The target was the DNA-binding transcriptional regulator GbsR (MarR family) from Streptosporangiales.

Target sequence: MTEQERLLEWVERVAMYLARDGVPPIAGRVLGWLMVCDPPEQSAGQISAAIGASRASLTSNLRLLSGMGFLTWRTRPGERTVYYRMADDAWAVVVRRQVAGITSFLDITQEGLDLVGPDDGRAARIRQAHATFEWMAKIFDHAPPPSA

Starting minibinder: SPDEYFERDMRELRDLAARVQFVIDEGEKEDSPPARDGIRILSRLLQSVHRAMPLPIAQHEFQRERRRRQ

The two are predicted to dock like this:
Amino acid sequence: MTEQERLLEWVERVAMYLARDGVPPIAGRVLGWLMVCDPPEQSAGQISAAIGASRASLTSNLRLLSGMGFLTWRTRPGERTVYYRMADDAWAVVVRRQVAGITSFLDITQEGLDLVGPDDGRAARIRQAHATFEWMAKIFDHAPPPSA
Amino acid sequence: SPDEYFERDMRELRDLAARVQFVIDEGEKEDSPPARDGIRILSRLLQSVHRAMPLPIAQHEFQRERRRRQ
Repeated sequence: MTEQERLLEWVERVAMYLARDGVPPIAGRVLGWLMVCDPPEQSAGQISAAIGASRASLTSNLRLLSGMGFLTWRTRPGERTVYYRMADDAWAVVVRRQVAGITSFLDITQEGLDLVGPDDGRAARIRQAHATFEWMAKIFDHAPPPSA
Repeated sequence: SPDEYFERDMRELRDLAARVQFVIDEGEKEDSPPARDGIRILSRLLQSVHRAMPLPIAQHEFQRERRRRQ
């Protein structure tokens, strides 16, 4: 079995593993491929050829991974082609965004409570969510500081 | 450098896992609906962090092996 064939088998295992967490299989294949590909920057066409996915299916999955913080992209001077790569500190970025999401949702639920008013039946559902995220945010503030 | 980025990634993942575990442990001392719902959410996050950790490790080892052959 060639090195390329072994890499692609590993990529498929990564995708199936991530599918357990709800990651779309094509997004998992893209992520796995970009973790091991050479060169480390790839166009959508190169990714399509490597993992056997259509360009149409890649557009939404590349946008998803970029929005999560896993990928960066650029164009080269004089070219229109976009090249994608794993962000250098992708996992650190993804982790920080997970923590920040708690605060953002707390703000959103507070806004919802202000809009509907205390006597609206809809307030009960918003209040439950707000209380849960408020609890999480409060306890995170008391967690030991991150190691240096 | 690639090694510095890897070390930062692993530190951030381990720190998140530790912080999430701390919150779960504190929440288990509290018997309230927000704490129970929060523990449920955080337990899934903790599982996802532990499942993710092998991926940057594997990527780092692969990149180091490629560098040695050049």

All structures and binding effects described here were computed, not measured.

## Candidate 1: L13M/L16R

L13M/L16R ranked far worse than the starting design. Both leucines, in the binder's first helix, had rested against target Val95. Met13 added a contact with target Trp91, but Arg16 placed a positive charge beside target Arg96, and binder Arg8 lost its salt bridge to target Asp89. Repulsion was a plausible cause, although neither mutation was tested alone.

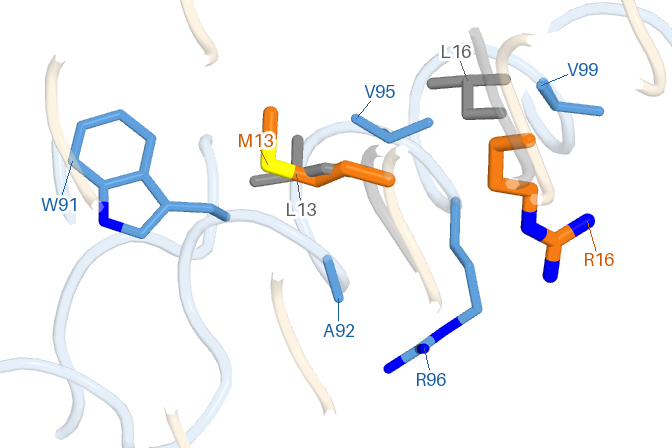
L13M and L16R near target Trp91, Val95 and Arg96, with old side chains gray, new ones orange and target residues blue. Each close-up shows one of several predicted models, with close polar atoms joined by dashes; the text counts only contacts that most of the models share.

## Candidate 2: Y5R/A52H

Y5R/A52H, also made on the starting design, was predicted to impair binding. Arg5 formed a salt bridge with target Asp88, while His52, in the second helix, traded alanine's contact with target Trp91 for Tyr17, Leu18 and a hydrogen bond to Asp21. Two losses may have outweighed these gains: binder Arg8's salt bridge and binder Asp9's hydrogen bond to the target backbone.

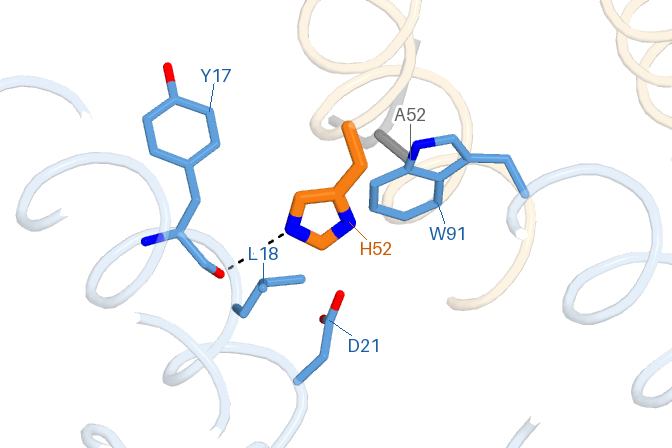
A52H with target Tyr17, Leu18, Asp21 and Trp91.

## Candidate 3: D9E/F22W

With D9E/F22W, computed binding went up, making this the best design so far. Asp9 had hydrogen-bonded to the backbone of target Ala92; glutamate, one methylene longer, also reached the backbone of Ala90 and Trp91. Trp22 laid a larger ring against the same target residues as phenylalanine, His142, Ala143 and Pro144. Either could have helped, and both were carried forward.

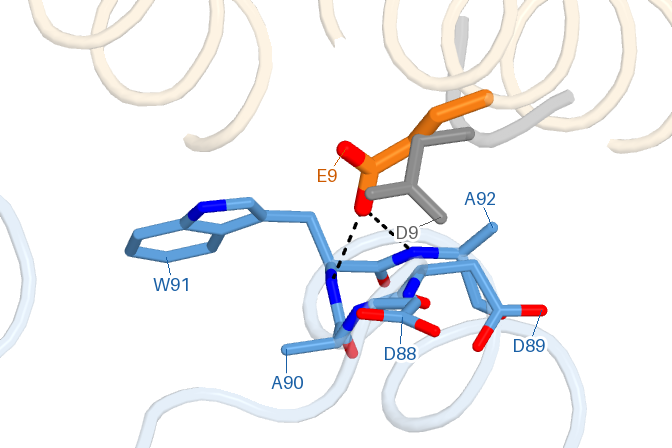
D9E beside target Asp88 through Ala92.

## Candidate 4: L45S/Q59F

The predicted effect of L45S/Q59F was strongly negative. In the second helix, Leu45 had leaned on target Gln98, whereas the small, polar serine only grazed Ile102. Phe59 reached target Met86 but could not keep glutamine's hydrogen bond to the Met35 backbone. The added ring apparently did not make up for the lost packing and bonding.

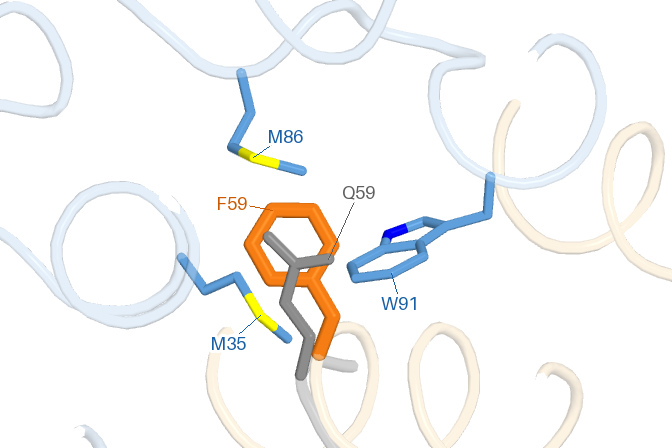
Q59F with target Met35, Met86 and Trp91.

## Candidate 5: D37A/P56A

D37A/P56A was predicted to be harmless, ranking about level with the best design so far, and was not kept. Ala37 still touched target Thr132, and Ala56 still met target Trp91. Neither the carboxylate nor the proline ring seemed essential to those contacts.

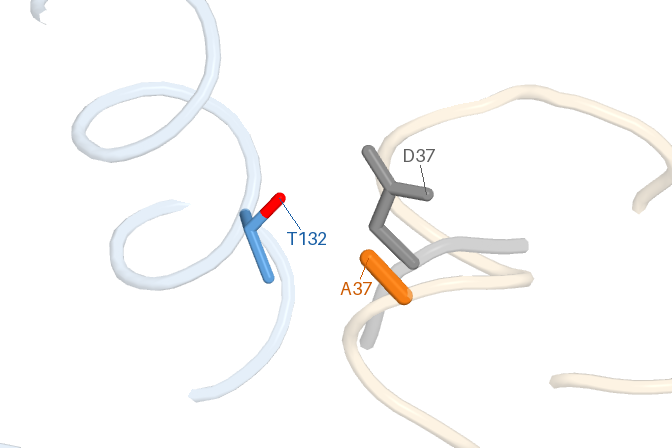
D37A next to target Thr132.

## Candidate 6: E9L/F62W

Computed binding went down sharply with E9L/F62W. Leu9 stayed against target Trp91 and Ala92, but its hydrocarbon side chain could not accept hydrogen bonds from their backbone. Trp62 kept phenylalanine's target partners, Leu7 and Val36. The missing hydrogen bonds were the likelier explanation, though the bulkier ring may have contributed.

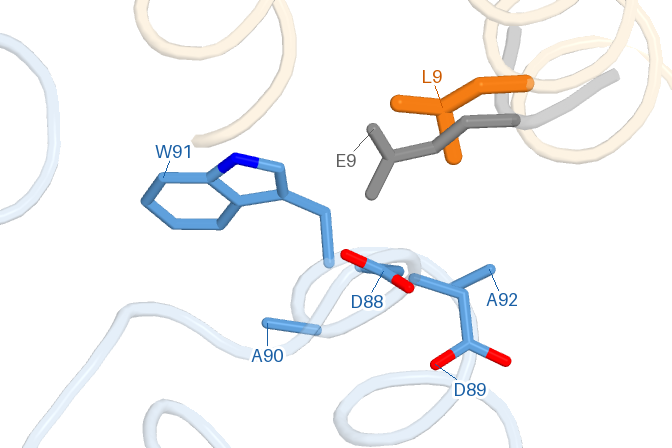
E9L beside target Asp88 through Ala92.

## Candidate 7: Y5R/L55M

Y5R/L55M was predicted to improve binding, and both mutations joined D9E/F22W in the best design so far. Arg5, like the tyrosine before it, only brushed target Asp88. Met55 kept target Tyr17 and Trp91 while exchanging Val14 and Leu18 for Met35, so a flexible, unbranched chain may have suited this hydrophobic patch. Binder Leu16 and Val20 also gained contact with target Val99, and binder Ile41 with target Ile102. Neither mutation's share was isolated.

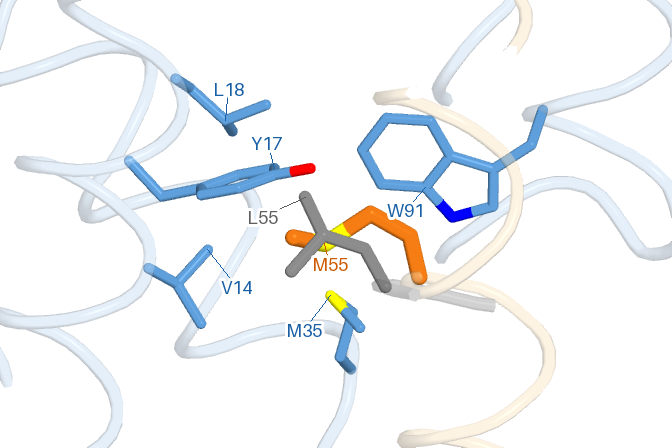
L55M among target Val14, Tyr17, Leu18, Met35 and Trp91.

## Candidate 8: L16Y/F62L

L16Y/F62L ranked worse than the updated best design so far. Tyr16 met the same target residues as leucine (Val95, Arg96 and Val99), while the smaller Leu62 no longer reached target Leu7. The contacts just gained by binder Val20 and Ile41 also disappeared, suggesting a looser hydrophobic fit.

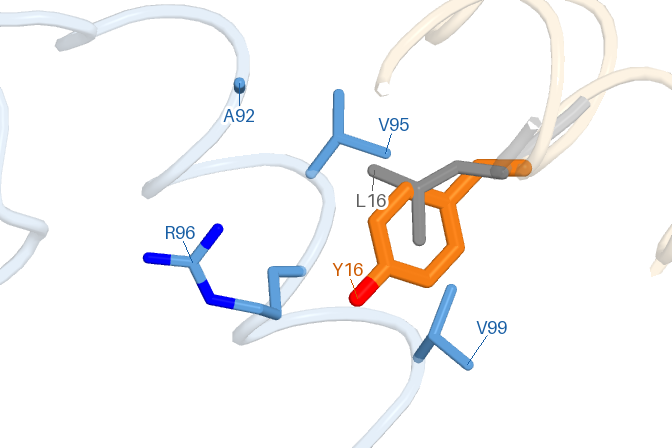
L16Y with target Ala92, Val95, Arg96 and Val99.

## Candidate 9: P56A/Q59L

P56A/Q59L was predicted to be harmful. Ala56 remained on target Trp91, and Leu59 added target Met86 to Met35, so the local contacts did not explain the decline. Because P56A had been tolerated in another pairing, replacing the polar glutamine was the more suspect change, though the background differed.

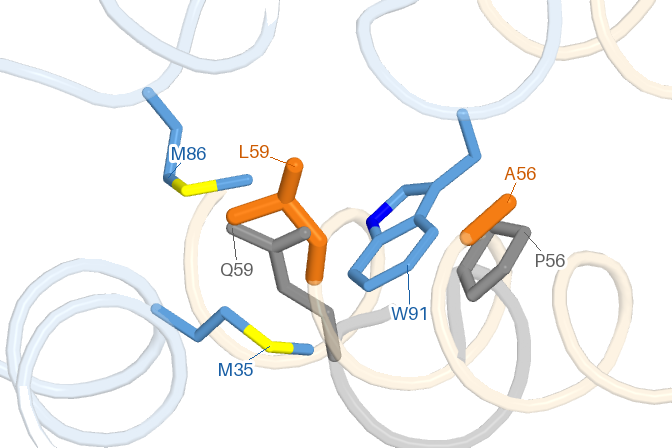
Q59L and P56A with target Met35, Met86 and Trp91.

## Candidate 10: D15V/E26N

For D15V/E26N, the predicted effect was negative. Asp15, in the first helix, had hydrogen-bonded to target Ser147; valine offered only a nonpolar contact with Pro146. Binder position 26 hardly reached target Ile139 with either side chain, which made the lost hydrogen bond the more likely cause.

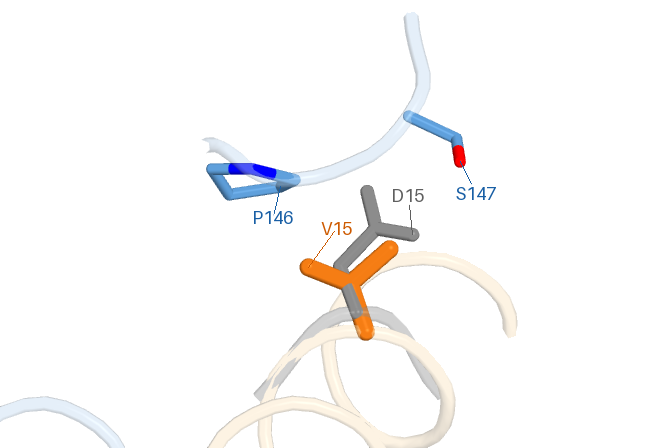
D15V beside target Pro146 and Ser147.

## Candidate 11: W22F/F62V

W22F/F62V ranked far worse. The binder could not be placed reliably, so its new contacts were unknown. Trp22 had covered target His142 through Pro144, and Phe62 had spanned target Leu7 and Val36. Shrinking both may have loosened two widely separated anchors, and valine is also a poor helix former.

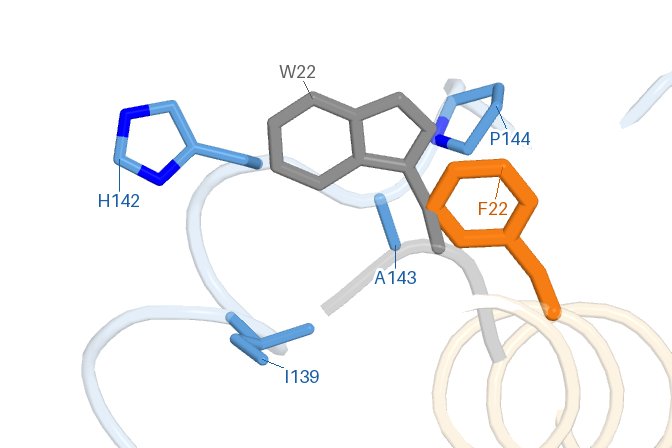
W22F with target Ile139, His142, Ala143 and Pro144.

## Candidate 12: R51H/P56R

R51H/P56R was predicted to impair binding. Arg51 had made a salt bridge with target Asp21 and a hydrogen bond to the Tyr17 backbone. The shorter, mostly neutral histidine touched Tyr17 and hydrogen-bonded to Asp21, probably a weaker arrangement. Arg56 stayed against target Trp91, but binder Glu9 lost its hydrogen bonds to the target backbone, a second possible cost.

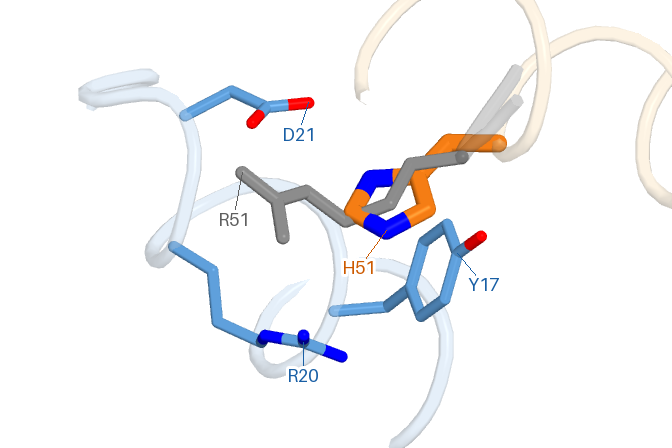
R51H with target Tyr17, Arg20 and Asp21.

## Candidate 13: L42K/Q59G

With L42K/Q59G, computed binding went down steeply, and no trustworthy binding geometry emerged. Leu42 had sat against target Trp135, Met136 and Phe140, a nonpolar cluster likely to disfavor a charged lysine. Gly59 removed the side chain that had met target Met35 and may also have destabilized the second helix.

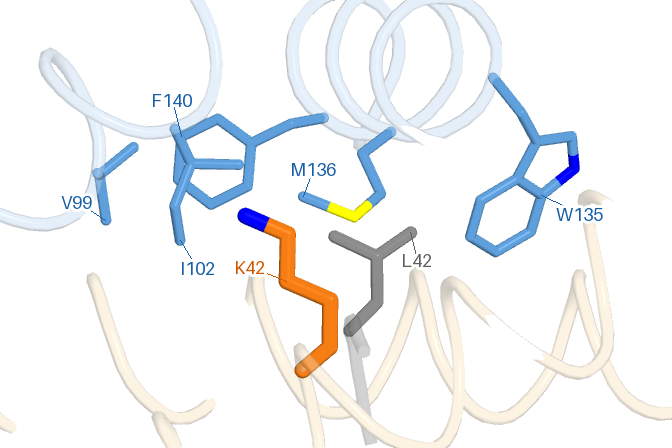
L42K among target Val99, Ile102, Trp135, Met136 and Phe140.

## Candidate 14: W22F/F62L

W22F/F62L ranked worse than the best design so far. Phe22 retained target His142, Ala143 and Pro144, while Leu62 again held target Val36 but missed Leu7. This candidate differed from W22F/F62V only at binder position 62, so its milder decline favored leucine over valine there, perhaps for its reach or helix preference.

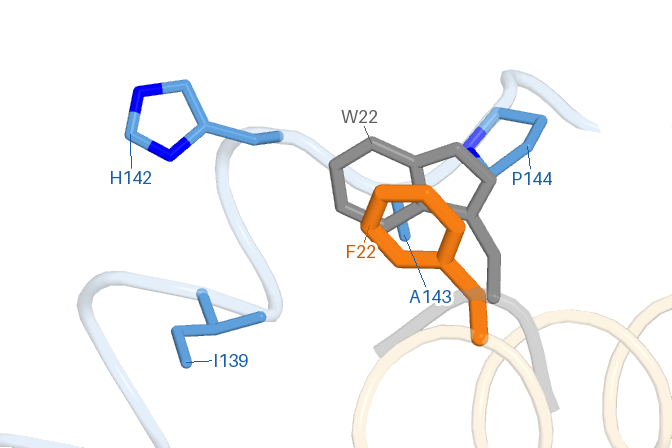
W22F near target Ile139 and His142 through Pro144.

## Candidate 15: E30R/L45P

E30R/L45P was predicted to be very harmful, and the modelled complex was too uncertain to read. Glu30, in the binder's loop, had accepted a hydrogen bond from target Trp135, a role arginine's side chain cannot fill. Leu45 had nestled against target Gln98, Val99 and Ile102, and a mid-helix proline could have disrupted both that packing and the helix.

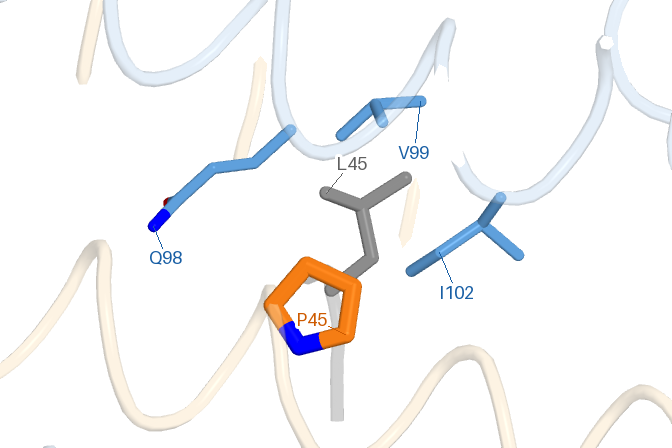
L45P with target Gln98, Val99 and Ile102.

## Candidate 16: E9A/Q59T

E9A/Q59T had a large negative predicted effect, with no dependable placement of the binder. Alanine lacked the carboxylate that had linked Glu9 to the backbone of target Trp91 and Ala92. Thr59, shorter than glutamine and branched near the backbone, may also have fitted poorly against target Met35.

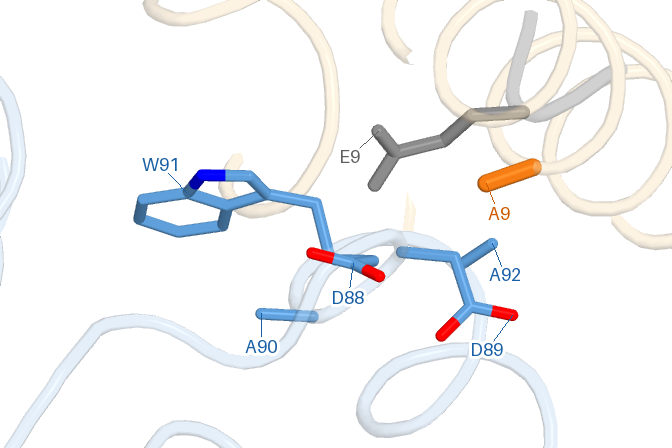
E9A laid onto the earlier design's pose, beside target Asp88 through Ala92.

## The final design

The best design overall carried Y5R/D9E/F22W/L55M. It ranked far better than the start, and its interface was predicted with confidence.

Final sequence: SPDERFEREMRELRDLAARVQWVIDEGEKEDSPPARDGIRILSRLLQSVHRAMPMPIAQHEFQRERRRRQ

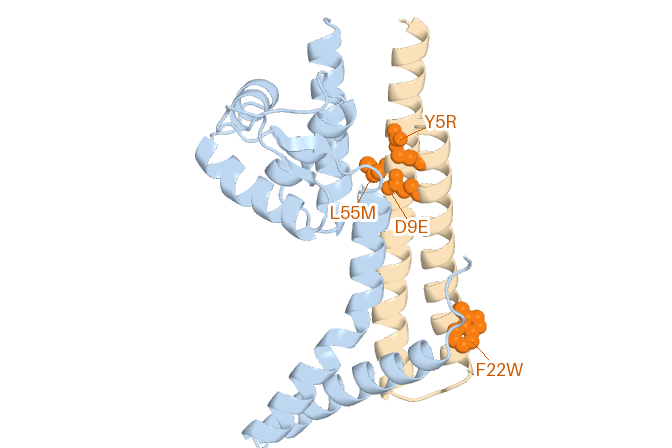
The final complex, with the target pale blue, the binder pale orange and side chains that differ from the start as orange spheres.

The predictions favored a hydrophobic core: binder Leu13, Leu16, Val20 and Leu45 along the target helix bearing Val95 and Val99, binder Ile41 and Leu42 around target Met136, and binder Met55 among target Tyr17, Met35 and Trp91. Aromatic side chains were preferred on the flanks, with binder Trp22 on target His142 through Pro144 and binder Phe62 across target Leu7 and Val36.

The favored polar residues on the binder were Glu9 for the target backbone at Trp91 and Ala92, Asp15 for target Ser147, Glu30 for target Trp135 and Arg51 for target Asp21. Every candidate that replaced binder Gln59 ranked worse.

Because mutations came in pairs, single-position preferences remained inferences. On the binder, the predictions argued against positive charge at 16 or 42, nonpolar residues at 9 or 15, serine or proline at 45, and smaller side chains at 62.